Scientist: A lysine on the target, bacterial phosphopantetheine adenylyltransferase, lies against one helix of this minibinder, among both acidic and nonpolar side chains.

The target sequence is: MSRIVVYPGTFDPITLGHMDLIERGLRHFDKLIVAVAASPKKKPLFSLENRVALAKDVTEGMGNIEVIGFSNLLVDFAREHGAKAILRGLRVVSDFEYEFQLANMNRVLAPDLESLFLTPSEQFSFISSTFVREISFLKGDVSKMVHPKVEAALNKTFADLGR

The starting binder is: GARRYLERSLARLRELLRELERAGSRAAQARFLDRLADLFIDTFAALRRRGERRELAEFVRVFVQELGRFHARNPDIDMAKLYNMIDFASDDD

The predicted pose of the binder on its target:
């Protein structure tokens, strides 16, 4: 039976830290779904469509990956796609306690769905989409944090906003 | 400080849950669920930005616990969007 994992997030934008975790996840699963959450309350910099397109572009050739945007309940999305696990990243120790509570919440909602946690490679542990957006807004260099296509998209977006 | 802010946020959580339980329509339920989502996102972001690790962890724990108890008493209320918002409020990427 094919082992499918869902890797959910806002991906605003996808970073090298995300790509590292995708690569690590693919070591343990036959297929990985990059599930891009609409997340309207977070007021993403990029539209859902653009976040999906960017994630598709930068994961091309990395393995058996599908990128799908979603706005419904995470556990229902995972079930619809035949996944038995949700993959989450733990970058820092302070993430653990609240991620633990979120995993418990999702287990109550879908008892057959496991929450699995991976830590990124140390070299990527400092990267977050928030830092990327902040540095890019200040016209800083994000070339070591994101794929070149994502860097170009950030530069275009802030140029269009009059930066 | 952070402790008082946490206590006010949890009091607001309980107030909103009482209002949601008394809501007479799906439209009213949706409005209170939206306010609960806003409360979670705003409080989470504020505590995280200030590095208030203990208060942040406690906020998430109590919020999720209270929500689970509420949902068990009110299984017919559609809480999917709120659970979704909670899942991604902590997502820094």
């Amino acid at each position: 039976m094919s082992r499918i994992v869902v890797y959910p997030g806002t991906f605003d934008p996808i970073t090298l830290g995300h790509m590292d975790l995708i690569e690590r996840g693919l070591r343990h699963f036959d297929k990985l779904i990059v599930a891009v959450a609409a997340s309207p309350k977070k007021k993403p910099l990029f539209s859902l469509e653009n976040r999906v397109a960017l994630a598709k572009d930068v994961t091309e050739g990395m393995g058996n990956i599908e990128v799908i945007g979603f706005s419904n309940l995470l556990v229902d999305f995972a079930r619809e796609h035949g996944a038995k696990a949700i993959l989450r990243g733990l970058r820092v120790v302070s993430d653990f306690e609240y991620e633990f509570q979120l995993a418990n919440m999702n287990r109550v909602l879908a008892p057959d769905l496991e929450s699995l946690f991976l830590t990124p490679s140390e070299q990527f542990s400092f990267i977050s989409s928030t830092f990327v957006r902040e540095i890019s807004f200040l016209k800083g260099d994000v070339s070591k944090m994101v794929h070149p296509k994502v860097e170009a998209a950030l530069n275009k977006t802030f140029a269009d906003l009059g930066r | 400080g952070a402790r008082r802010y946490l206590e006010r946020s949890l009091a607001r959580l309980r107030e909103l849950l009482r209002e949601l339980e008394r809501a007479g329509s799906r439209a009213a339920q949706a409005r209170f669920l939206d306010r609960l989502a806003d409360l979670f996102i705003d409080t989470f972001a504020a505590l995280r930005r200030r590095g208030e690790r203990r208060e942040l962890a406690e906020f998430v724990r109590v919020f999720v616990q209270e929500l689970g108890r509420f949902h068990a008493r009110n299984p017919d209320i559609d809480m999917a969007k709120l659970y979704n918002m909670i899942d991604f409020a902590s997502d820094d990427d």

How do they fit together?

Colleague: Every structure and outcome here is a computed prediction, with no laboratory measurement behind it. That lysine, target Lys41, meets binder helix 2. Helix 3 lies along target Tyr98, Gln101 and Met105, helix 4 reaches target Leu73 and Phe70, and the acidic tail runs past target Thr10 and Arg91. Each mutant is made from, and compared with, the best design so far, the incumbent.

Scientist: What happens with p.Asp34Gln/p.Arg53Val?

Colleague: Asp34 in helix 2 forms a salt bridge with target Lys41, while Arg53 in helix 3 grazes target Ser94. The mutant scores far below the incumbent. Gln34 only brushes the lysine, and Val53 remains marginal. Losing the charge pair is the likely cost, though the replacements are not separated.

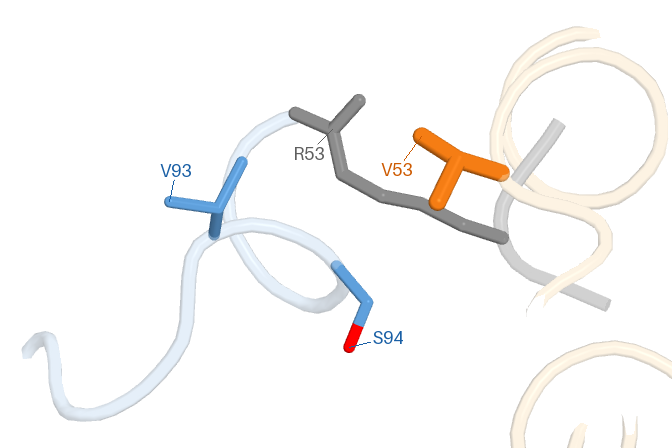
Replacement p.Arg53Val, with the old side chain gray, the new one orange, and target Val93 and Ser94 blue. Throughout, dashed lines are the polar contacts of just the one model drawn; only those that persist from model to model count as bonds in the text.

Scientist: And p.Asp38Trp/p.Arg61Asn?

Colleague: Asp38, a helical turn beyond Asp34, also pairs with target Lys41, and Arg61 in helix 3 rests on target Gln101. This is predicted to impair binding severely. Trp38 and Asn61 keep those respective neighbours, but tryptophan offers the lysine no negative charge, which may explain the drop.

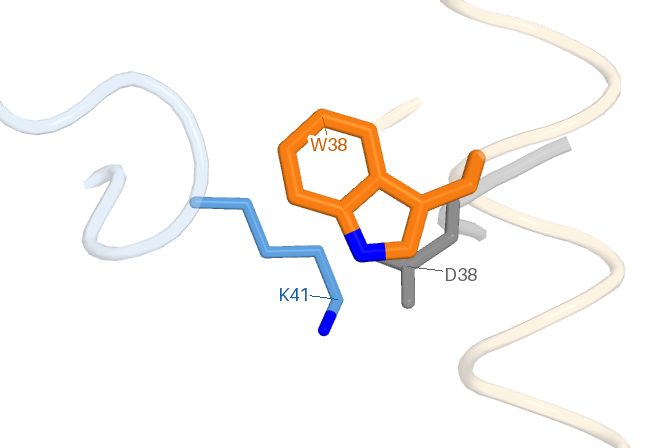
Replacement p.Asp38Trp beside target Lys41.

Scientist: How does p.Arg48Leu/p.Asp92Ser fare?

Colleague: Arg48 in helix 2 pairs with target Asp95 and hydrogen-bonds to Tyr98, though it lies near the target's likewise positive Arg91. The tail's Asp92 bonds to target Ser129 and Thr130. The change is predicted to be damaging. Leu48 hardly reaches the tyrosine, while Ser92 bonds to target Arg91, Ser128 and Thr130. New salt bridges elsewhere apparently fail to offset the lost polar contacts.

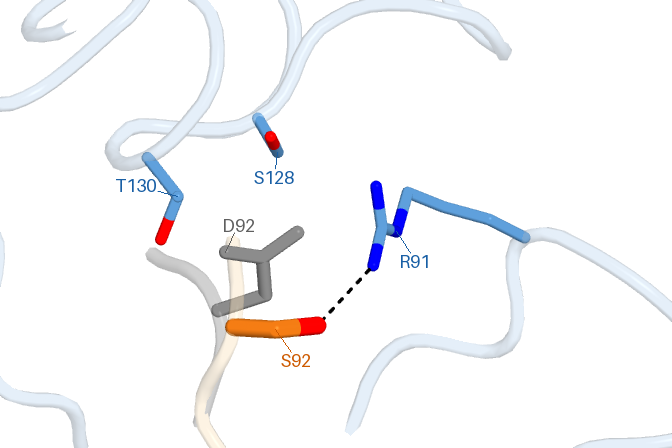
Replacement p.Asp92Ser with target Arg91, Ser128 and Thr130.

Scientist: What about p.Met85Glu?

Colleague: Met85 in helix 4 only skims target Lys41. The replacement is predicted to improve binding and joins the incumbent. Glu85 lies against the lysine, and binder Asp87 gains a salt bridge with target Arg88 and contact with Met105. An acid plausibly suits the lysine's positive charge, even without forming a salt bridge to it.

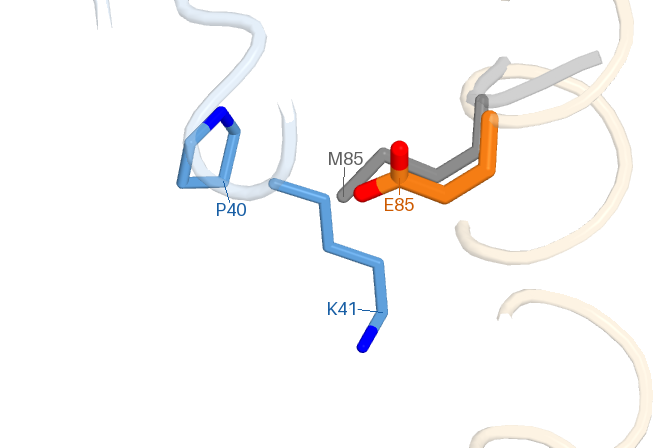
Replacement p.Met85Glu near target Pro40 and Lys41.

Scientist: And p.Val64Thr/p.Asp93Asn?

Colleague: Val64 in helix 3 touches target Met105, and the terminal Asp93 makes backbone hydrogen bonds to target His18 and Ser129. The mutant scores about level with the incumbent, which stays. Thr64, similar in shape to valine, keeps the methionine contact, and Asn93 rests on the histidine. Preserving size may be enough here.

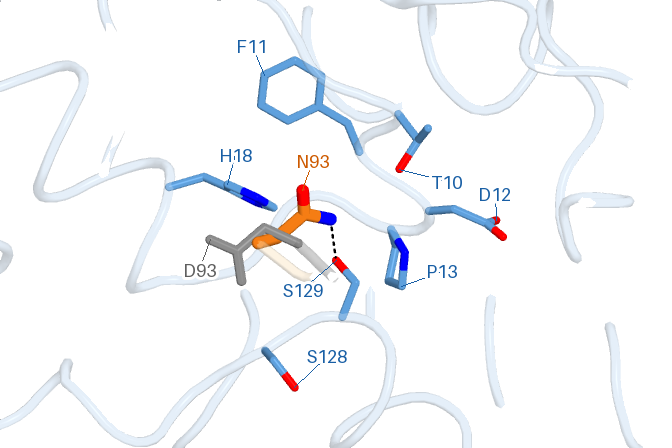
Replacement p.Asp93Asn with target residues including Thr10, His18 and Ser129.

Scientist: What does p.Ile41Leu/p.Phe44His do?

Colleague: In helix 2, Ile41 leans on target Lys41 and Phe44 on target Tyr98. The pair is predicted to impair binding. Both new residues keep those partners, but the tyrosine loses binder Arg48 and Leu56 while gaining Phe40, Ile86 and Ala89. A smaller, more polar ring may suit it less, although leucine's different branching could also matter.

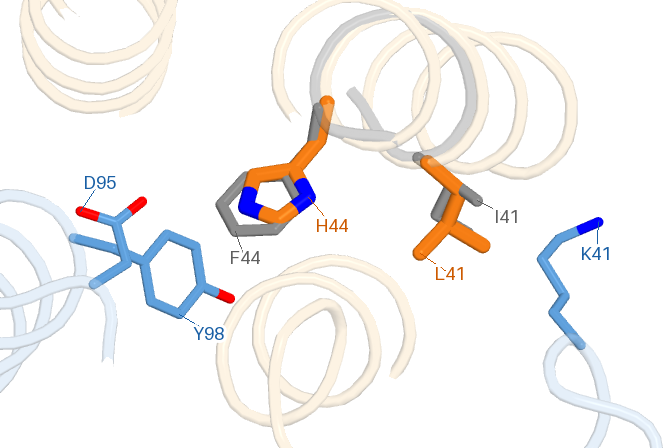
Replacements p.Ile41Leu/p.Phe44His with target Lys41, Asp95 and Tyr98.

Scientist: What of p.Asp38Ala?

Colleague: Binder Asp38 again starts in its salt bridge with target Lys41. This mutant scores below the incumbent. Ala38 has no lasting contact with the target, and since nothing else is replaced, this is the most direct evidence that the bridge helps.

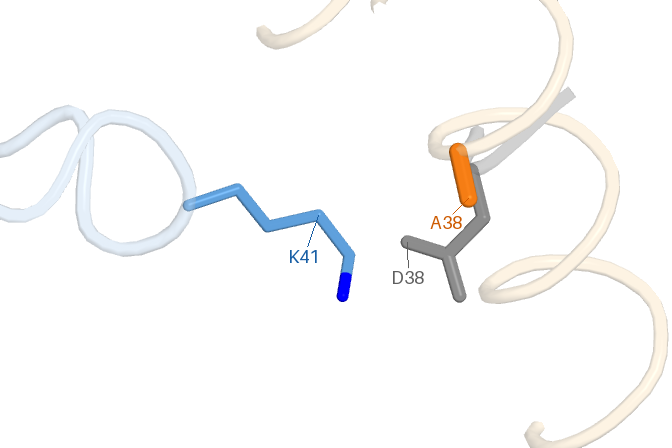
Replacement p.Asp38Ala beside target Lys41.

Scientist: How about p.Val64Ile/p.Ser90Gly?

Colleague: Binder Val64 meets target Met105, and the tail's Ser90 sits against target Tyr98. The combination is predicted to be advantageous and becomes the incumbent. The larger Ile64 reaches target Gln101 as well, while binder Gly90 and Ile86 make backbone hydrogen bonds to the tyrosine. Fuller packing, more room for the ring beside the backbone, or both could be responsible.

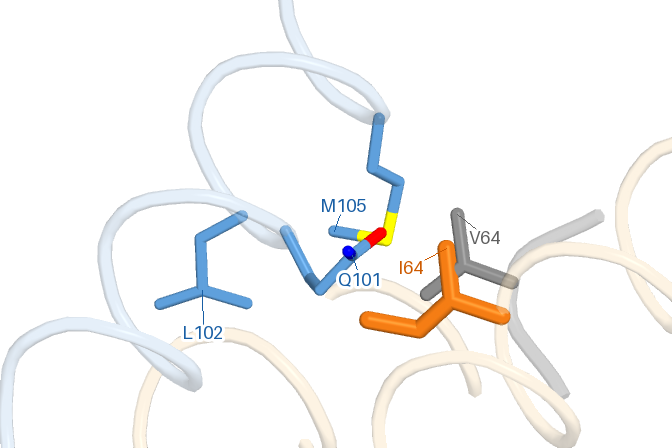
Replacement p.Val64Ile with target Gln101, Leu102 and Met105.

Scientist: And p.Phe40Gly/p.Asp92Ala?

Colleague: Phe40 in helix 2 now touches target Tyr98, and binder Asp92 has a salt bridge to target Arg91 and hydrogen bonds to Ser129 and Thr130. The mutant scores far below the incumbent. Gly40 loses contact, Ala92 only brushes its neighbours, and some helix 4 contacts disappear. Either loss could hurt, and glycine may also destabilize helix 2.

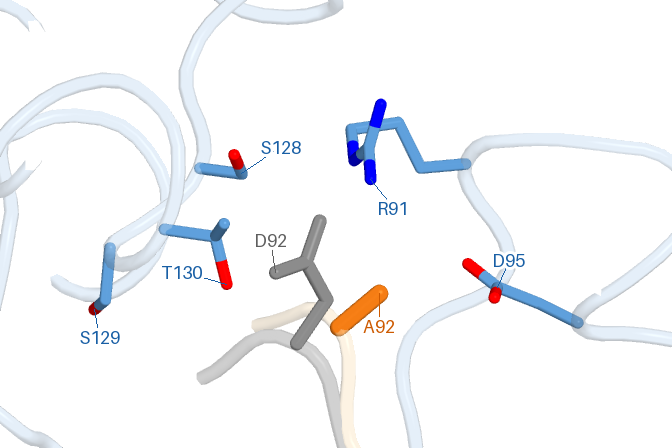
Replacement p.Asp92Ala among target Arg91, Asp95, Ser128, Ser129 and Thr130.

Scientist: What comes of p.Ile64Glu/p.Ala89Leu?

Colleague: Binder Ile64 spans target Gln101 and Met105, and the backbone of Ala89, in the tail, bonds to target Tyr98. This is predicted to be highly damaging. Glu64 retains only the methionine, and Leu89 gives up the tyrosine bond for a glancing touch on target Lys42. A charge probably fits that nonpolar patch poorly, unlike neutral threonine, and leucine may disturb the tail.

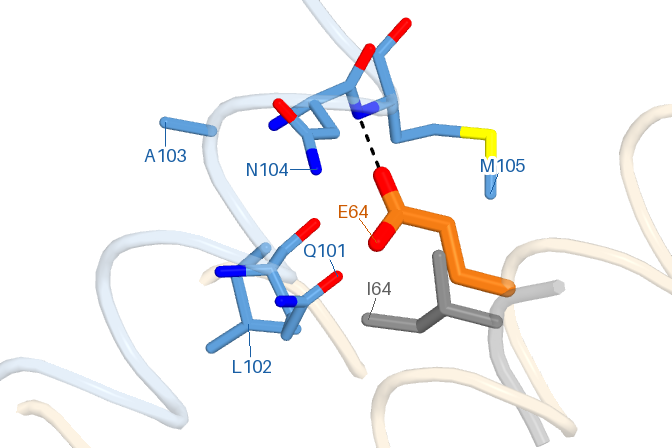
Replacement p.Ile64Glu along target Gln101 through Met105.

Scientist: And p.Gly90Tyr?

Colleague: Binder Gly90 bonds through its backbone to target Tyr98. The replacement is predicted to impair binding greatly. Tyr90 packs against target Asp95 and Tyr98 and hydrogen-bonds to the aspartate, but binder Asp87 loses target Leu74 and Tyr98. The bulky ring seems to make its contacts at the expense of the surrounding fit.

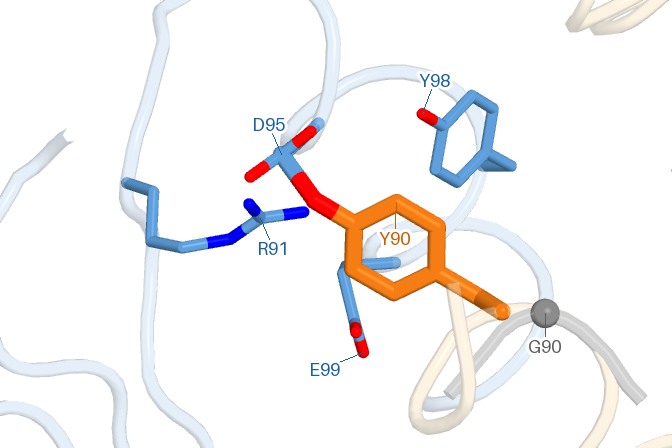
Replacement p.Gly90Tyr with target Arg91, Asp95, Tyr98 and Glu99.

Scientist: How does p.Ala37Gln compare?

Colleague: Ala37 in binder helix 2 touches target Lys41. Glutamine is predicted to be tolerated, with no clear gain, so it is not kept. Gln37 touches the same lysine, suggesting that there is room for a longer side chain but little use for one.

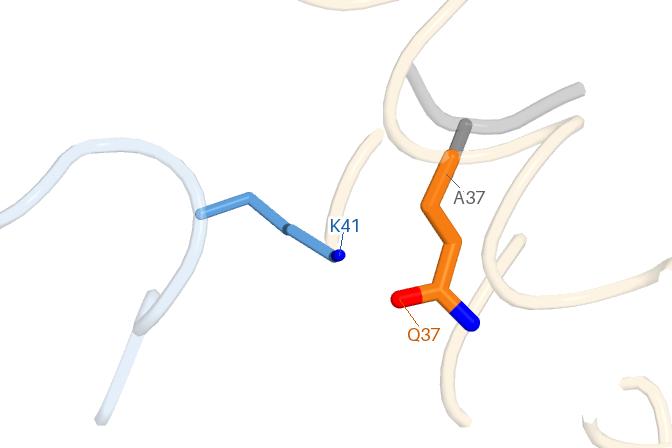
Replacement p.Ala37Gln beside target Lys41.

Scientist: What about p.Asp87Met/p.Asp91Glu?

Colleague: Asp87 in helix 4 touches target Leu74 and bonds to Asn106 and, through its backbone, Arg88 and Tyr98. The tail's Asp91 hydrogen-bonds to target Thr10 and Lys42. The mutant scores above the incumbent and takes its place. Met87 keeps the backbone bonds and nestles against target Leu74, Arg88 and Leu102. Glu91 holds the threonine, touches target Gly9 and forms a salt bridge with Lys42. Methionine plausibly suits the leucines and the longer acid better reaches the lysine, but neither can be credited alone.

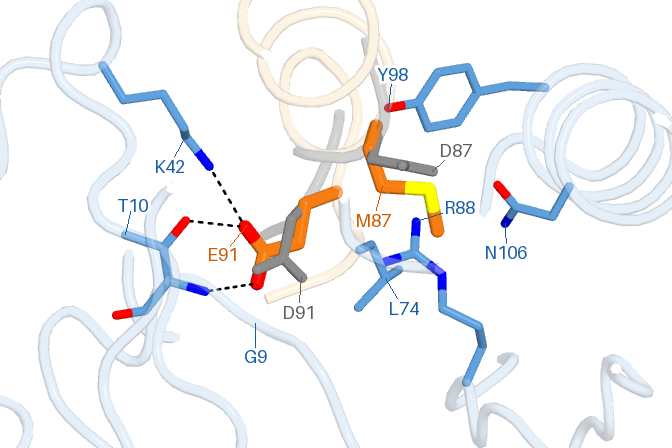
Replacements p.Asp87Met/p.Asp91Glu with target Gly9, Thr10, Lys42, Leu74, Arg88, Tyr98 and Asn106.

Scientist: And p.Ile41Leu/p.Glu58Arg?

Colleague: Binder Ile41 rests on target Lys41, while Glu58 in helix 3 has no stable target partner. The pair is predicted to be damaging. Leu41 still meets the lysine, Arg58 stays unengaged, and the tail loses packing against target Ser94 and Ser129. The local contacts do not explain it, though leucine appearing in another losing mutant casts suspicion on it.

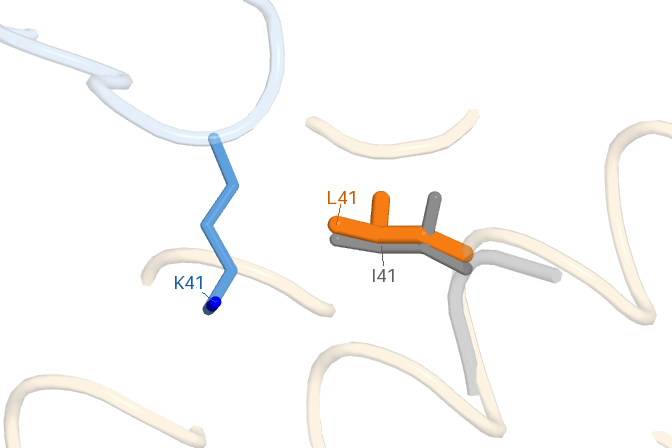
Replacement p.Ile41Leu beside target Lys41.

Scientist: What happens with p.Ala80Val/p.Glu91His?

Colleague: Ala80 in helix 4 touches target Leu73, and binder Glu91 engages target Gly9, Thr10 and Lys42. This one scores far below the incumbent. Val80 adds contact with target Asn72, but His91 holds nothing steadily. Losing the glutamate's hydrogen bonds and salt bridge is the likelier cause.

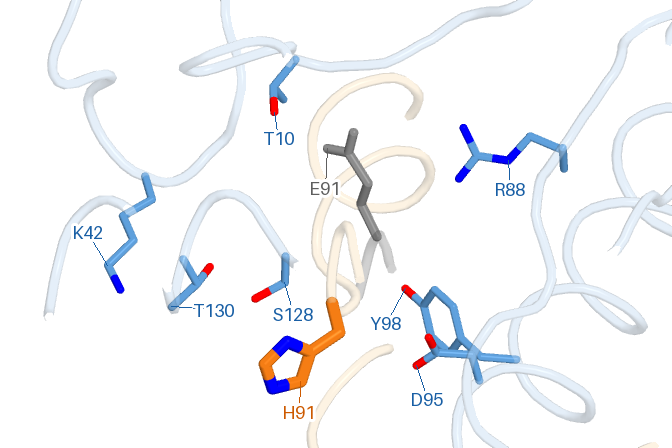
Replacement p.Glu91His with target residues including Thr10, Lys42 and Arg88.

Scientist: And p.Asp38Ser/p.Arg48Met?

Colleague: Binder Asp38 pairs with target Lys41, while binder Arg48 now only grazes target Val93 and Asp95. The change is predicted to be strongly damaging. Ser38 loses the lysine, Met48 meets target Glu97, and binder Phe44 trades target Asp95 for Glu97 and Gln101. The missing bridge probably contributes, as in the other Asp38 mutants, and the shifted pose may add to it.

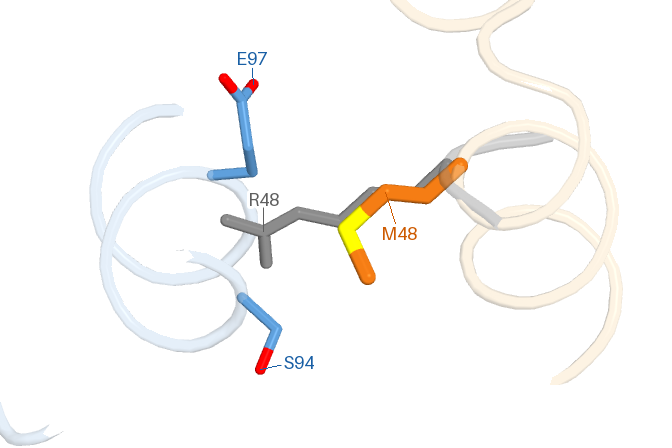
Replacement p.Arg48Met near target Ser94 and Glu97, with the old binder laid onto the new pose.

Scientist: Which design is best overall?

Colleague: The one carrying p.Val64Ile/p.Met85Glu/p.Asp87Met/p.Ser90Gly/p.Asp91Glu. It scores far above the start, and its interface is predicted with confidence.

Its sequence is: GARRYLERSLARLRELLRELERAGSRAAQARFLDRLADLFIDTFAALRRRGERRELAEFVRVFIQELGRFHARNPDIDMAKLYNEIMFAGEDD

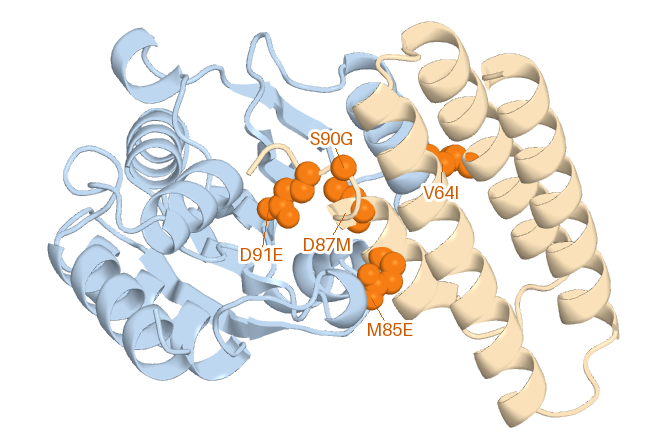
The final complex, with the target pale blue, the binder pale orange and side chains that differ from the start as orange spheres.

Scientist: So what does this target want from a binder?

Colleague: The predictions favor acids facing its positive residues: binder Asp34, Asp38 and Glu85 around target Lys41, Glu91 at target Lys42, and Asp92 at target Arg91. Among these, only Asp38 and Glu85 are supported by single replacements.

They also favor nonpolar packing, with binder Ile64 on target Met105, Met87 against target Leu74 and Leu102, and Phe40 and Phe44 on target Tyr98, where a small residue at binder position 90 appears to leave useful room. Binder Tyr83 and Phe88 also pack into the interface, though no mutant probes them.

The predictions argue against stripping those acids or adding bulk at position 90 and, less certainly because the replacements come in pairs, against a charge at 64, leucine at 41 or giving up the helix 2 phenylalanines.